Editing an antibody Fv against Enterocin A immunity protein

The starting design was an antibody Fv seated on a largely helical face of the Enterocin A immunity protein from Streptococcus. Every structure and outcome here was computed, with a model scoring each interface, and nothing was measured.

Target: MSALKWFSGGKNRKKEAVRILDLLIASHAQGYNQSQHFIKVLHQYQDELQSNGTSVPLIISRINVELASVLKEGKITVTPQESDYLKQLRAVSNIRYGY

Starting design: VH: EVQLVQSGPELKKPGASVKVSCKASGYTITDFSLNWVRQAPGQGLEWMGWIITYISKPTYADDFKGRFVFSLDTSVSTAYLQISSLKAEDTAVYYCERPGDLGNWGQGTLVTVSS VL: DIQVTQSPSSLSASVGDRVTITCITSTDIGSIINWYQQKPGKVPKLLISGNTILLPGVPSRFSGSGSGTDFTLTISSLQPEDVATYYCLQIYAKTLTFGQGTKVEIK

This is the structural model for those sequences.
Amino acid sequence: MSALKWFSGGKNRKKEAVRILDLLIASHAQGYNQSQHFIKVLHQYQDELQSNGTSVPLIISRINVELASVLKEGKITVTPQESDYLKQLRAVSNIRYGY
Amino acid sequence: EVQLVQSGPELKKPGASVKVSCKASGYTITDFSLNWVRQAPGQGLEWMGWIITYISKPTYADDFKGRFVFSLDTSVSTAYLQISSLKAEDTAVYYCERPGDLGNWGQGTLVTVSS
Amino acid sequence: DIQVTQSPSSLSASVGDRVTITCITSTDIGSIINWYQQKPGKVPKLLISGNTILLPGVPSRFSGSGSGTDFTLTISSLQPEDVATYYCLQIYAKTLTFGQGTKVEIK
């Protein structure tokens, strides 16, 4: 897990968050109980992360709150692997390197 | 109930273009992503890419970047695959597929490219 | 793109035999792999989702196992209706990859 905890700035944190969102989108879009609304939300955050001038920690903090709401209100079932991806995404937001 | 009905077979010359349609019925096309898969005669399956139908965003496998374009027209519940600059090695059956456990595959569209 | 190597390319077995088909991926994909069956002249169908989940109507003689880079589809007792080509599909990455396929025949 050492590669996930770089102390170099927000650029590496952004790359890791985008990678995790890619995995979530692909896994969910190929699954049995997919939700296109959930996929859209994930993709919107991915696009926002890749835009210039936006604070990565602020985006990830907001995504943690909004994803919890989207999953609960939409009654969206995630797989154990997708739950692990969500946990990894929260871990990126907790890294304080170069913030 | 749920059906993906594809356009009929195509016979083309090298250098031409073709547009394969995939019409969805029995569900709202924006509720599921769509995969495109090809199978050359006597060969295995190749995943070409997918389109996130809710936002009309395509993703292509490396070998299918360039000449292959996925698109969507939600007003007629139809996805499209366009292939430009056709080559002989593009001869294949092309499938659209709704992913997930429901197993919804189009019937396939044979595209034959010969001089 | 993740490379997926499927073996064997073909096999012949008797009714009742145990059959195994292997897929090896170029990178660790956890357990995020599907298995498809394509009978001659038919469109493919999904048999096993996420490595271990049998779809409704799939006989219990089919099973998936493995993790990381090595995955196996097993048919515990081959039946005549199992004559088909089988494919794995890694669904871990942003872009997906089929194995090359394994043609299963009855001796």
């Amino acid at each position: 897990m050492s590669a996930l905890k770089w102390f170099s700035g927000g650029k590496n944190r952004k790359k890791e968050a985008v990678r995790i969102l890619d995995l979530l989108i692909a896994s969910h879009a190929q699954g049995y109980n997919q939700s296109q609304h959930f996929i859209k939300v994930l993709h919107q955050y991915q696009d926002e992360l890749q835009s210039n001038g936006t604070s990565v920690p602020l985006i990830i903090s907001r995504i943690n709150v909004e994803l919890a709401s989207v999953l609960k209100e939409g009654k969206i079932t995630v797989t154990p692997q997708e739950s692990d991806y969500l946990k990894q995404l929260r871990a990126v937001s907790n890294i304080r390197y170069g913030y | 109930e749920v059906q993906l009905v594809q356009s009929g077979p195509e016979l083309k010359k090298p250098g031409a273009s073709v547009k394969v349609s995939c019409k969805a019925s029995g569900y709202t096309i924006t509720d599921f992503s769509l995969n495109w898969v090809r199978q050359a005669p006597g060969q295995g399956l190749e995943w070409m890419g997918w389109i996130i139908t809710y936002i009309s965003k395509p993703t292509y496998a490396d070998d299918f970047k360039g000449r292959f374009v996925f698109s969507l027209d939600t007003s007629v519940s139809t996805a499209y695959l366009q292939i430009s600059s056709l080559k002989a090695e593009d001869t294949a059956v092309y499938y659209c597929e709704r992913p997930g456990d429901l197993g919804n595959w189009g019937q396939g569209t044979l595209v034959t490219v010969s001089s | 793109d993740i490379q997926v190597t499927q073996s064997p390319s073909s096999l012949s077995a008797s009714v009742g035999d145990r059959v195994t088909i292997t897929c090896i991926t170029s990178t660790d994909i956890g357990s995020i792999i599907n298995w498809y069956q394509q009978k001659p002249g038919k469109v493919p169908k999904l048999l096993i989702s996420g490595n271990t989940i049998l779809l409704p109507g799939v006989p219990s003689r089919f099973s998936g196992s493995g993790s990381g880079t090595d995955f196996t589809l097993t048919i515990s007792s081959l039946q005549p209706e199992d004559v088909a080509t089988y494919y794995c599909l890694q669904i871990y990455a942003k872009t997906l990859t089929f194995g090359q396929g394994t043609k299963v025949e009855i001796k």

Numbering runs sequentially along each chain. Target Q30 lay in the middle, hydrogen-bonded to heavy-chain N35 and surrounded by heavy-chain P99 and light-chain I91 and L96. The heavy chain also covered target Y32, Q34 and the helix from Q36 to H43, while the light chain reached target D22, L23, Q81 and Y85. Each mutant was compared with the parent sequence, the leading design at the time.

1. Light-chain G30Q + I32V changed a glycine with no stable contact and an isoleucine resting on target Q81 and Y85. The mutant ranked about level with the parent sequence and was not kept. The glutamine hydrogen-bonded to target Q81 while the shorter valine lost Y85, so gain and loss may have cancelled.

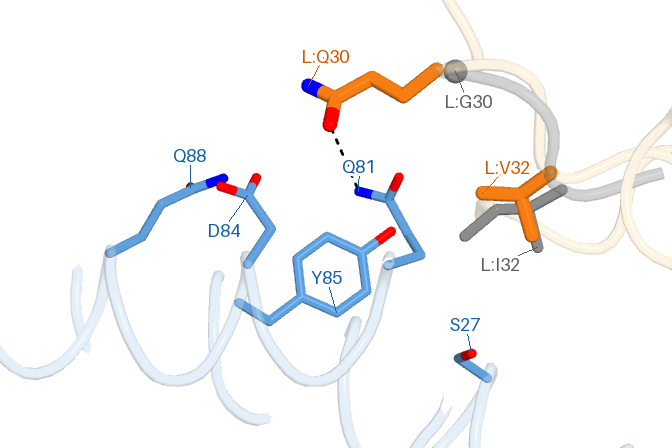
Light-chain G30Q + I32V near target Q81 and Y85, with old side chains gray, new ones orange and target residues blue. Dashes in these pictures mark polar contacts in a single prediction; the text follows the consensus of the predictions, so the two can differ.

2. Heavy-chain S33R + N35S replaced a serine whose backbone bonded to target Q34 and the asparagine bonded to target Q30. It ranked far worse, and the model could not place it reliably. Arginine may have crowded the site, or serine fallen short of target Q30.

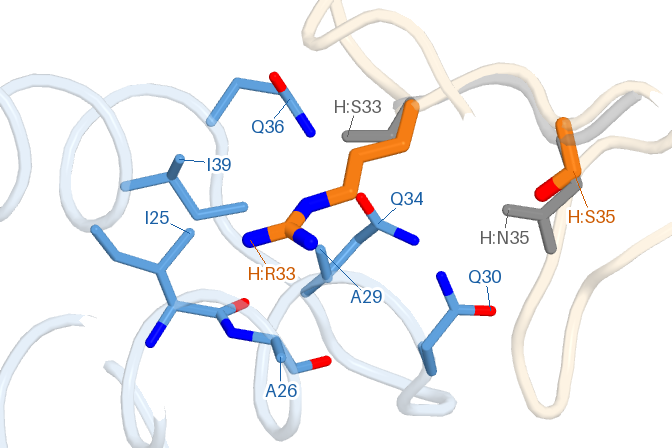
Heavy-chain S33R + N35S overlaid on the earlier pose, near target Q30 and Q34.

3. Heavy-chain F32L + light-chain I91A shrank residues lying against target Q34 and Q30, respectively. The pair was predicted to be very damaging and left the pose uncertain. Both edits removed nonpolar surface, which plausibly loosened the central packing.

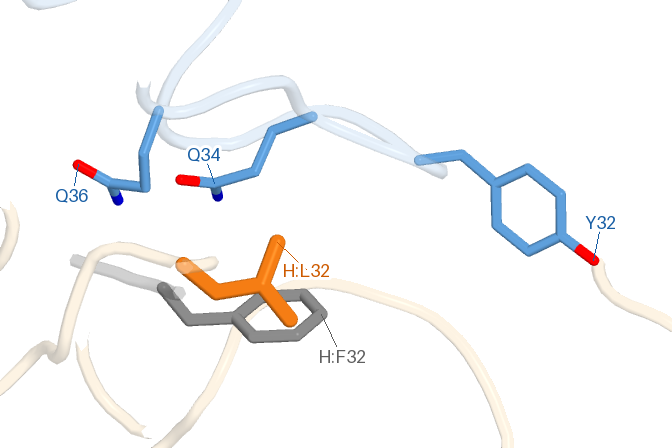
Heavy-chain F32L beside target Y32, Q34 and Q36.

4. Heavy-chain G100Q + light-chain K94S altered a glycine grazing target Q30, G31 and Y32 and a lysine against target D22. This mutant underperformed in silico, with no dependable pose. Perhaps a side chain did not fit where glycine had approached the target loop.

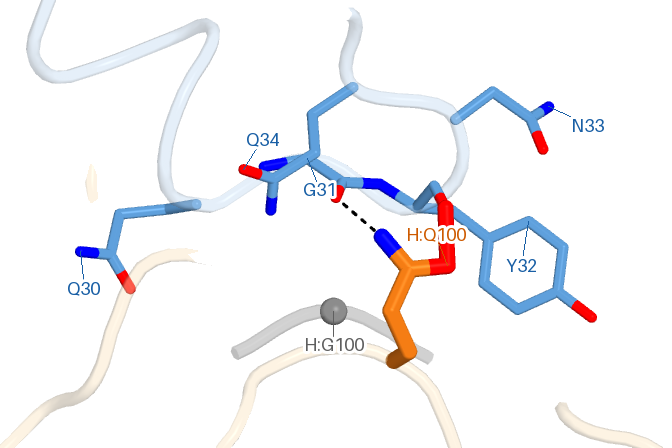
Heavy-chain G100Q beside the target stretch from Q30 to Q34.

5. Light-chain A93I + K94D changed an alanine brushing target L23 and A26, plus that same lysine. The edits were predicted to be tolerated, without benefit, and were not kept. Isoleucine settled against target D22 and L23, while aspartate made no lasting contact, as expected beside another acid. The added packing may have offset that loss, although heavy-chain contacts shifted too.

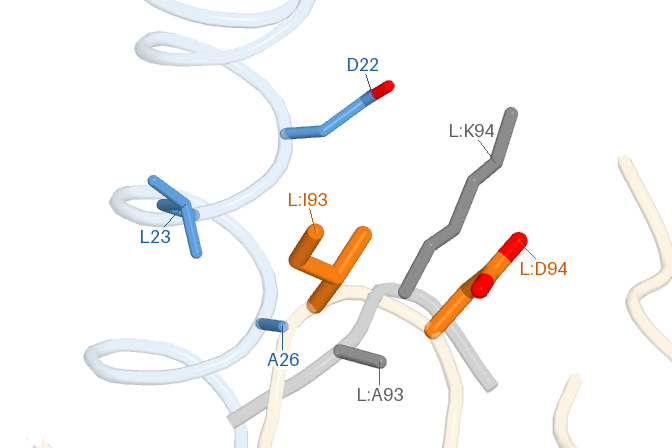
Light-chain A93I + K94D near target D22, L23 and A26.

6. Heavy-chain I55K + K57A replaced an isoleucine against target K40 and H43 and a lysine hydrogen-bonded to that histidine. The result was inferior by the score and had no trustworthy pose. Repulsion from target K40, or loss of the hydrogen bond, could account for it.

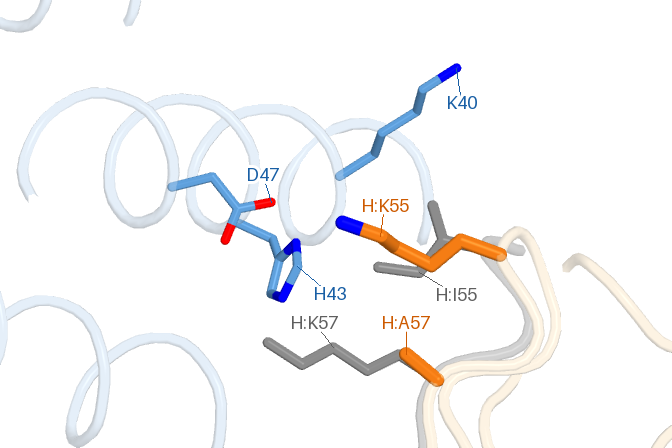
Heavy-chain I55K + K57A overlaid on the earlier pose, near target K40, H43 and D47.

7. Heavy-chain G100D + light-chain Y92R changed the glycine by the target loop and a tyrosine lying on target L23. It ranked much worse, with its placement unresolved. Aspartate may have crowded the loop, and arginine seemed a poor partner for leucine with target R19 nearby.

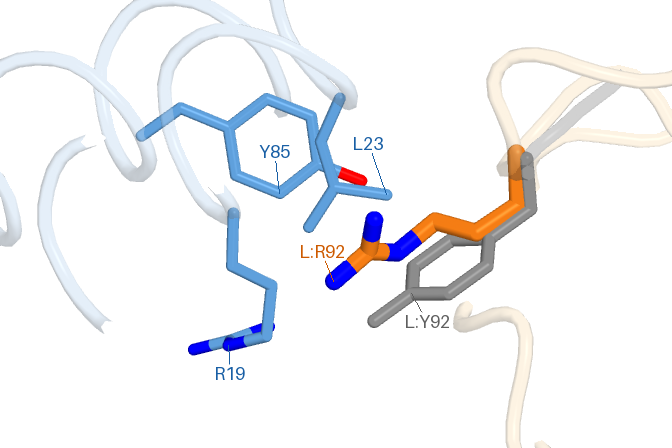
Light-chain Y92R overlaid on the earlier pose, near target R19, L23 and Y85.

8. Heavy-chain I52Y + Y54E + light-chain L96H altered residues touching target I39, the Q36 and K40 pair, and Q30, respectively. The combination was predicted to be very harmful, and no convincing pose emerged. Each edit made a packing residue more polar, but their effects could not be separated.

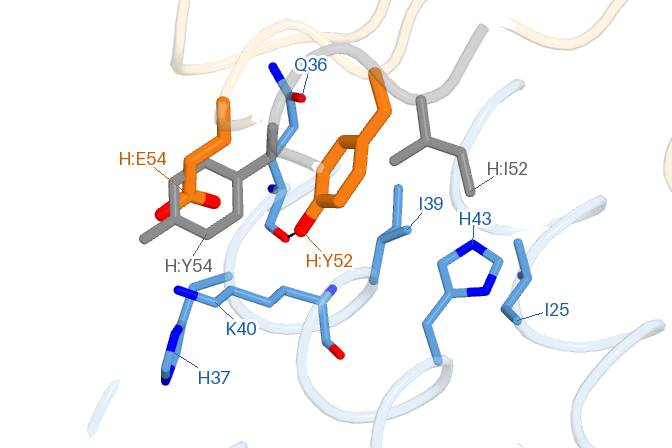
Heavy-chain I52Y + Y54E near target Q36, I39, K40 and H43.

9. Heavy-chain Y54D + P99F + D101V changed the tyrosine on target Q36 and K40, the proline on target Q30 and an aspartate against target Y32. The mutant was far inferior by the score and could not be positioned with confidence. Swapping rigid proline for bulky phenylalanine may have distorted the loop, and again an acid near target K40 did not rescue the design.

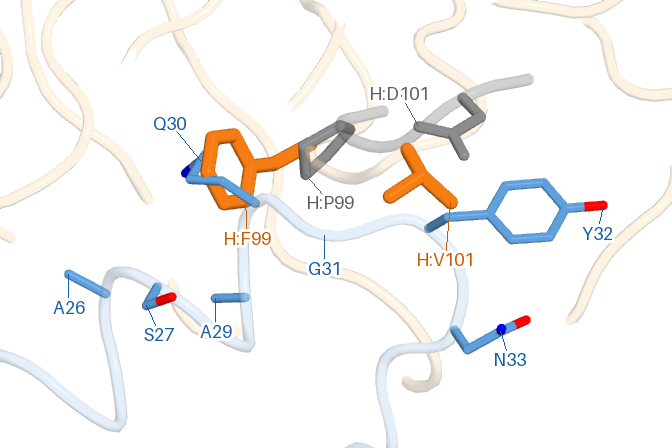
Heavy-chain P99F + D101V overlaid on the earlier pose, near target A29, Q30 and Y32.

10. Heavy-chain D101G + light-chain Y92I replaced the aspartate against target Y32 and the tyrosine on target L23. This mutant ranked far better and became the parent sequence. The glycine formed a backbone-to-backbone hydrogen bond with target Y32, while the isoleucine held no regular contact. Light-chain S49 also met target Y32, and light-chain I91 reached target A26 and S27. Removing the aspartate may have allowed closer seating, though neither edit was tested alone.

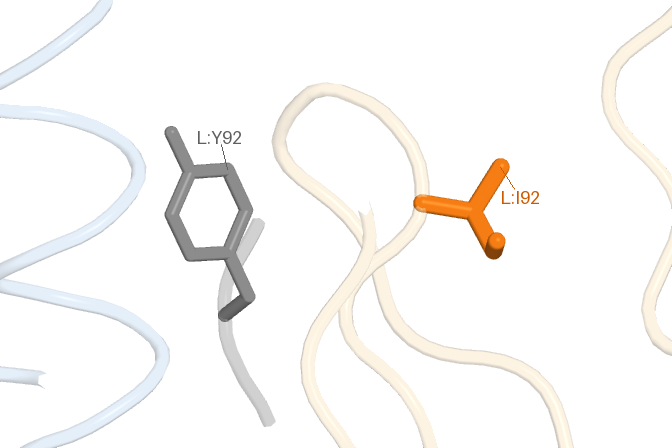
Light-chain Y92I with the old binder overlaid on the new pose and no target residue close enough to draw.

11. Heavy-chain S33A + light-chain I53T changed a serine now bonded to target Q34 and Q36 and an isoleucine on target Y32. The pair underperformed in silico. Alanine only skimmed the target and threonine lost touch, so the missing hydrogen bonds and reduced cover for target Y32 were both plausible causes.

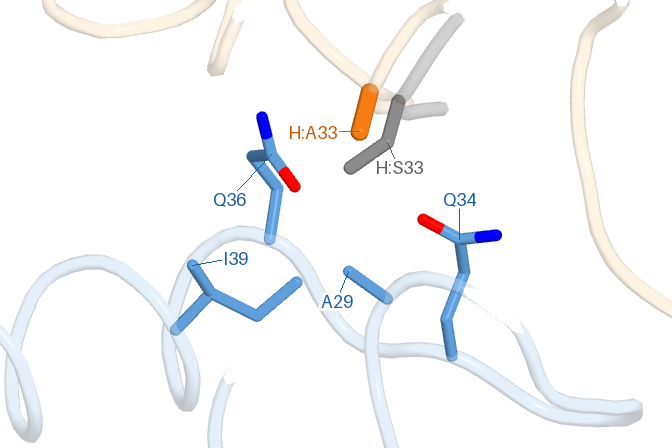
Heavy-chain S33A near target A29, Q34, Q36 and I39.

12. Heavy-chain Y54L + light-chain K94R replaced the tyrosine on target Q36 and K40 and the lysine against target D22. The edits were predicted to be advantageous and were carried forward. Leucine preserved the packing and a backbone hydrogen bond to target Q36, so a ring seemed unnecessary, while arginine only grazed target D22. These contacts did not explain the gain.

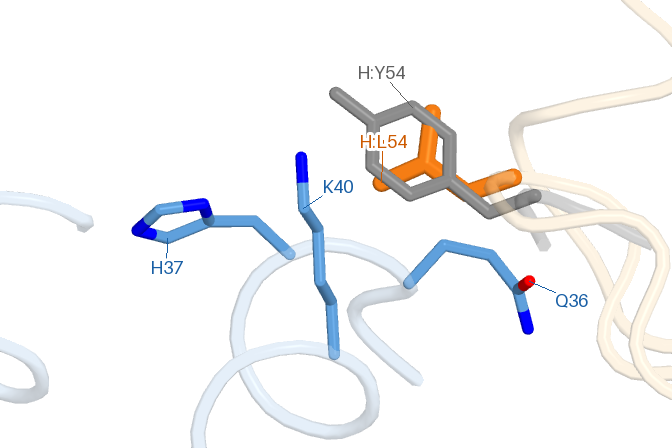
Heavy-chain Y54L beside target Q36, H37 and K40.

13. Heavy-chain S33N + L54V + light-chain I92Y changed the serine bonded to target Q34 and Q36, the newly introduced leucine, and an isoleucine with no lasting contact. It ranked far worse. Tyrosine regained target L23, but asparagine bonded only to target Q34, and valine lost target K40 and the backbone bond to Q36. Heavy-chain T53 also lost its bonds to target Q36, suggesting a weakened hold on that helix.

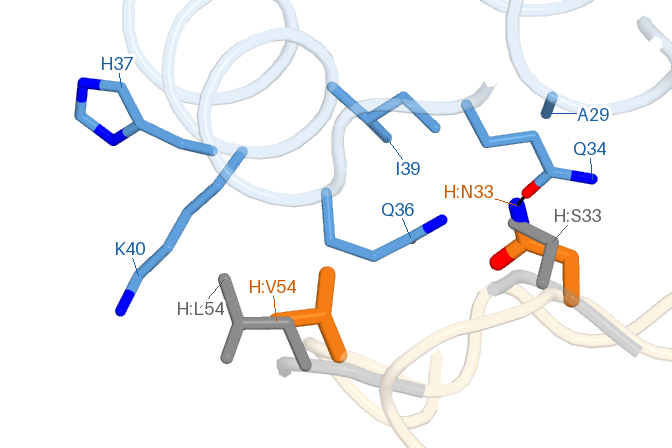
Heavy-chain S33N + L54V near target Q34, Q36, I39 and K40.

14. Light-chain I29D + G30Q + I32V altered an isoleucine brushing target R19 and L23, a glycine brushing target Q81 and Y85, and an isoleucine on target Q81. The mutant outperformed the parent sequence in silico and replaced it. Glutamine lay against target L23 and Y85, hydrogen-bonding to Q88 and, through backbone, to Y85. Valine kept target Q81, and aspartate made no stable contact. The last two edits had been neutral in mutant 1, so the aspartate or the intervening changes may have let glutamine settle differently.

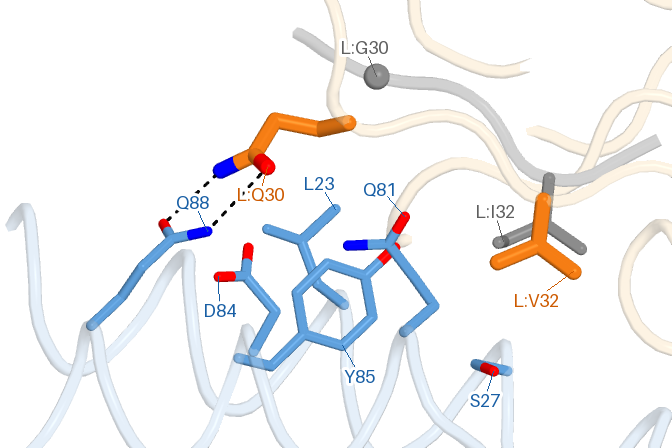
Light-chain G30Q + I32V near target L23, Q81, Y85 and Q88.

15. Light-chain S49W + R94N replaced a framework serine bonded to the backbone of target Y32 and an arginine now salt-bridged to target D22. The pair was predicted to be harmless but no better, and was not kept. Tryptophan spread over target G31, Y32 and T79, while asparagine scarcely reached D22. Broader packing may have compensated for the lost polar bonds.

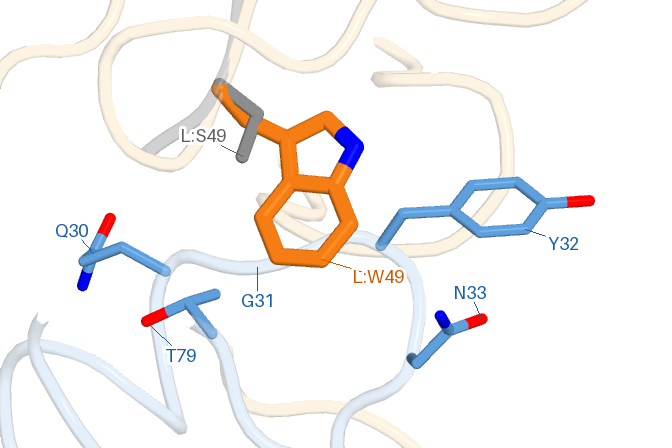
Light-chain S49W near target G31, Y32 and T79.

16. Heavy-chain S33H + light-chain I92Y changed the serine bonded to target Q34 and Q36 and an isoleucine skimming target R19 and L23. This mutant was superior by the score and became the parent sequence. Histidine rested on target A29 and hydrogen-bonded to H43, and the restored tyrosine covered target L23. Histidine's ring may have suited the gap between the helices by offering both packing and a polar group, though the tyrosine could share the credit.

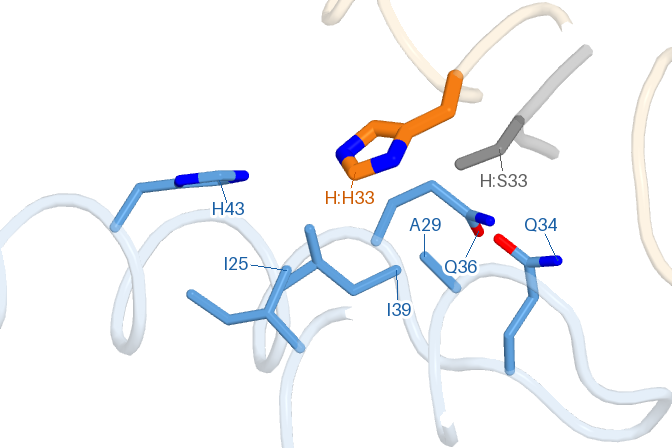
Heavy-chain S33H near target A29, Q34, Q36 and H43.

17. Light-chain I53L + I91Q replaced isoleucines, the first grazing target Y32 and T79 and the second pressed against target A26 and Q30. It ranked much worse and yielded no reliable pose. As in mutant 3, losing the branched nonpolar side chain of light-chain I91 was a plausible cause, though it was never changed alone.

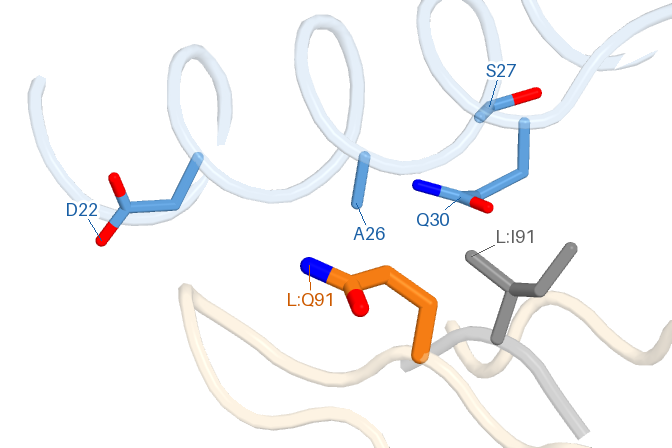
Light-chain I91Q near target D22, A26, S27 and Q30.

The best design was mutant 16, which ranked far above the start and had a confidently predicted interface. It carried heavy-chain S33H + Y54L + D101G and light-chain I29D + G30Q + I32V + K94R, with light-chain Y92 restored.

Final design: VH: EVQLVQSGPELKKPGASVKVSCKASGYTITDFHLNWVRQAPGQGLEWMGWIITLISKPTYADDFKGRFVFSLDTSVSTAYLQISSLKAEDTAVYYCERPGGLGNWGQGTLVTVSS VL: DIQVTQSPSSLSASVGDRVTITCITSTDDQSVINWYQQKPGKVPKLLISGNTILLPGVPSRFSGSGSGTDFTLTISSLQPEDVATYYCLQIYARTLTFGQGTKVEIK

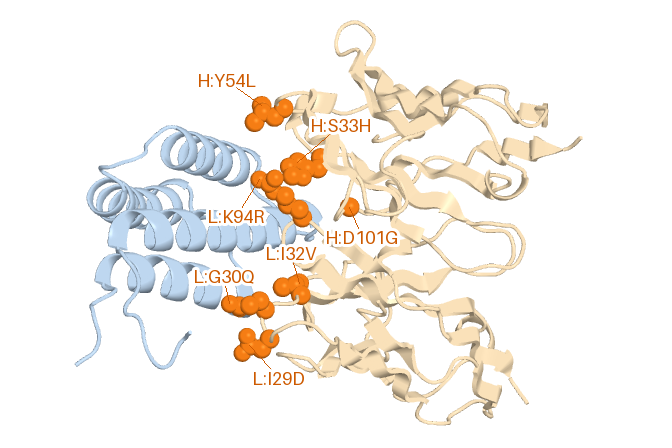
The whole final complex, with the target pale blue, the binder pale orange and side chains that differ from the start as orange spheres.

The predictions favored keeping target Q30 enclosed, with heavy-chain N35 as its hydrogen-bond partner and heavy-chain W50 and P99 and light-chain I91 and L96 packed around it. Beside the target's Y32 loop, they favored glycines at heavy-chain 100 and 101. On the heavy chain, they also favored F32 against target Q34 and Q36, histidine at 33 to span target A29 and H43, and leucine at 54 against target K40. On the light chain, they favored glutamine at 30 for target Y85 and Q88, valine at 32 on target Q81, and tyrosine at 92 over target L23. Arginine at light-chain 94 paired with target D22, but that charge appeared dispensable when packing was added elsewhere.

Because edits always came in groups, each preference remained an inference. The predictions argued against shrinking the residues around target Q30 or making them more polar, adding bulk at heavy-chain 99 or 100, and placing an acid or the shorter valine at heavy-chain 54.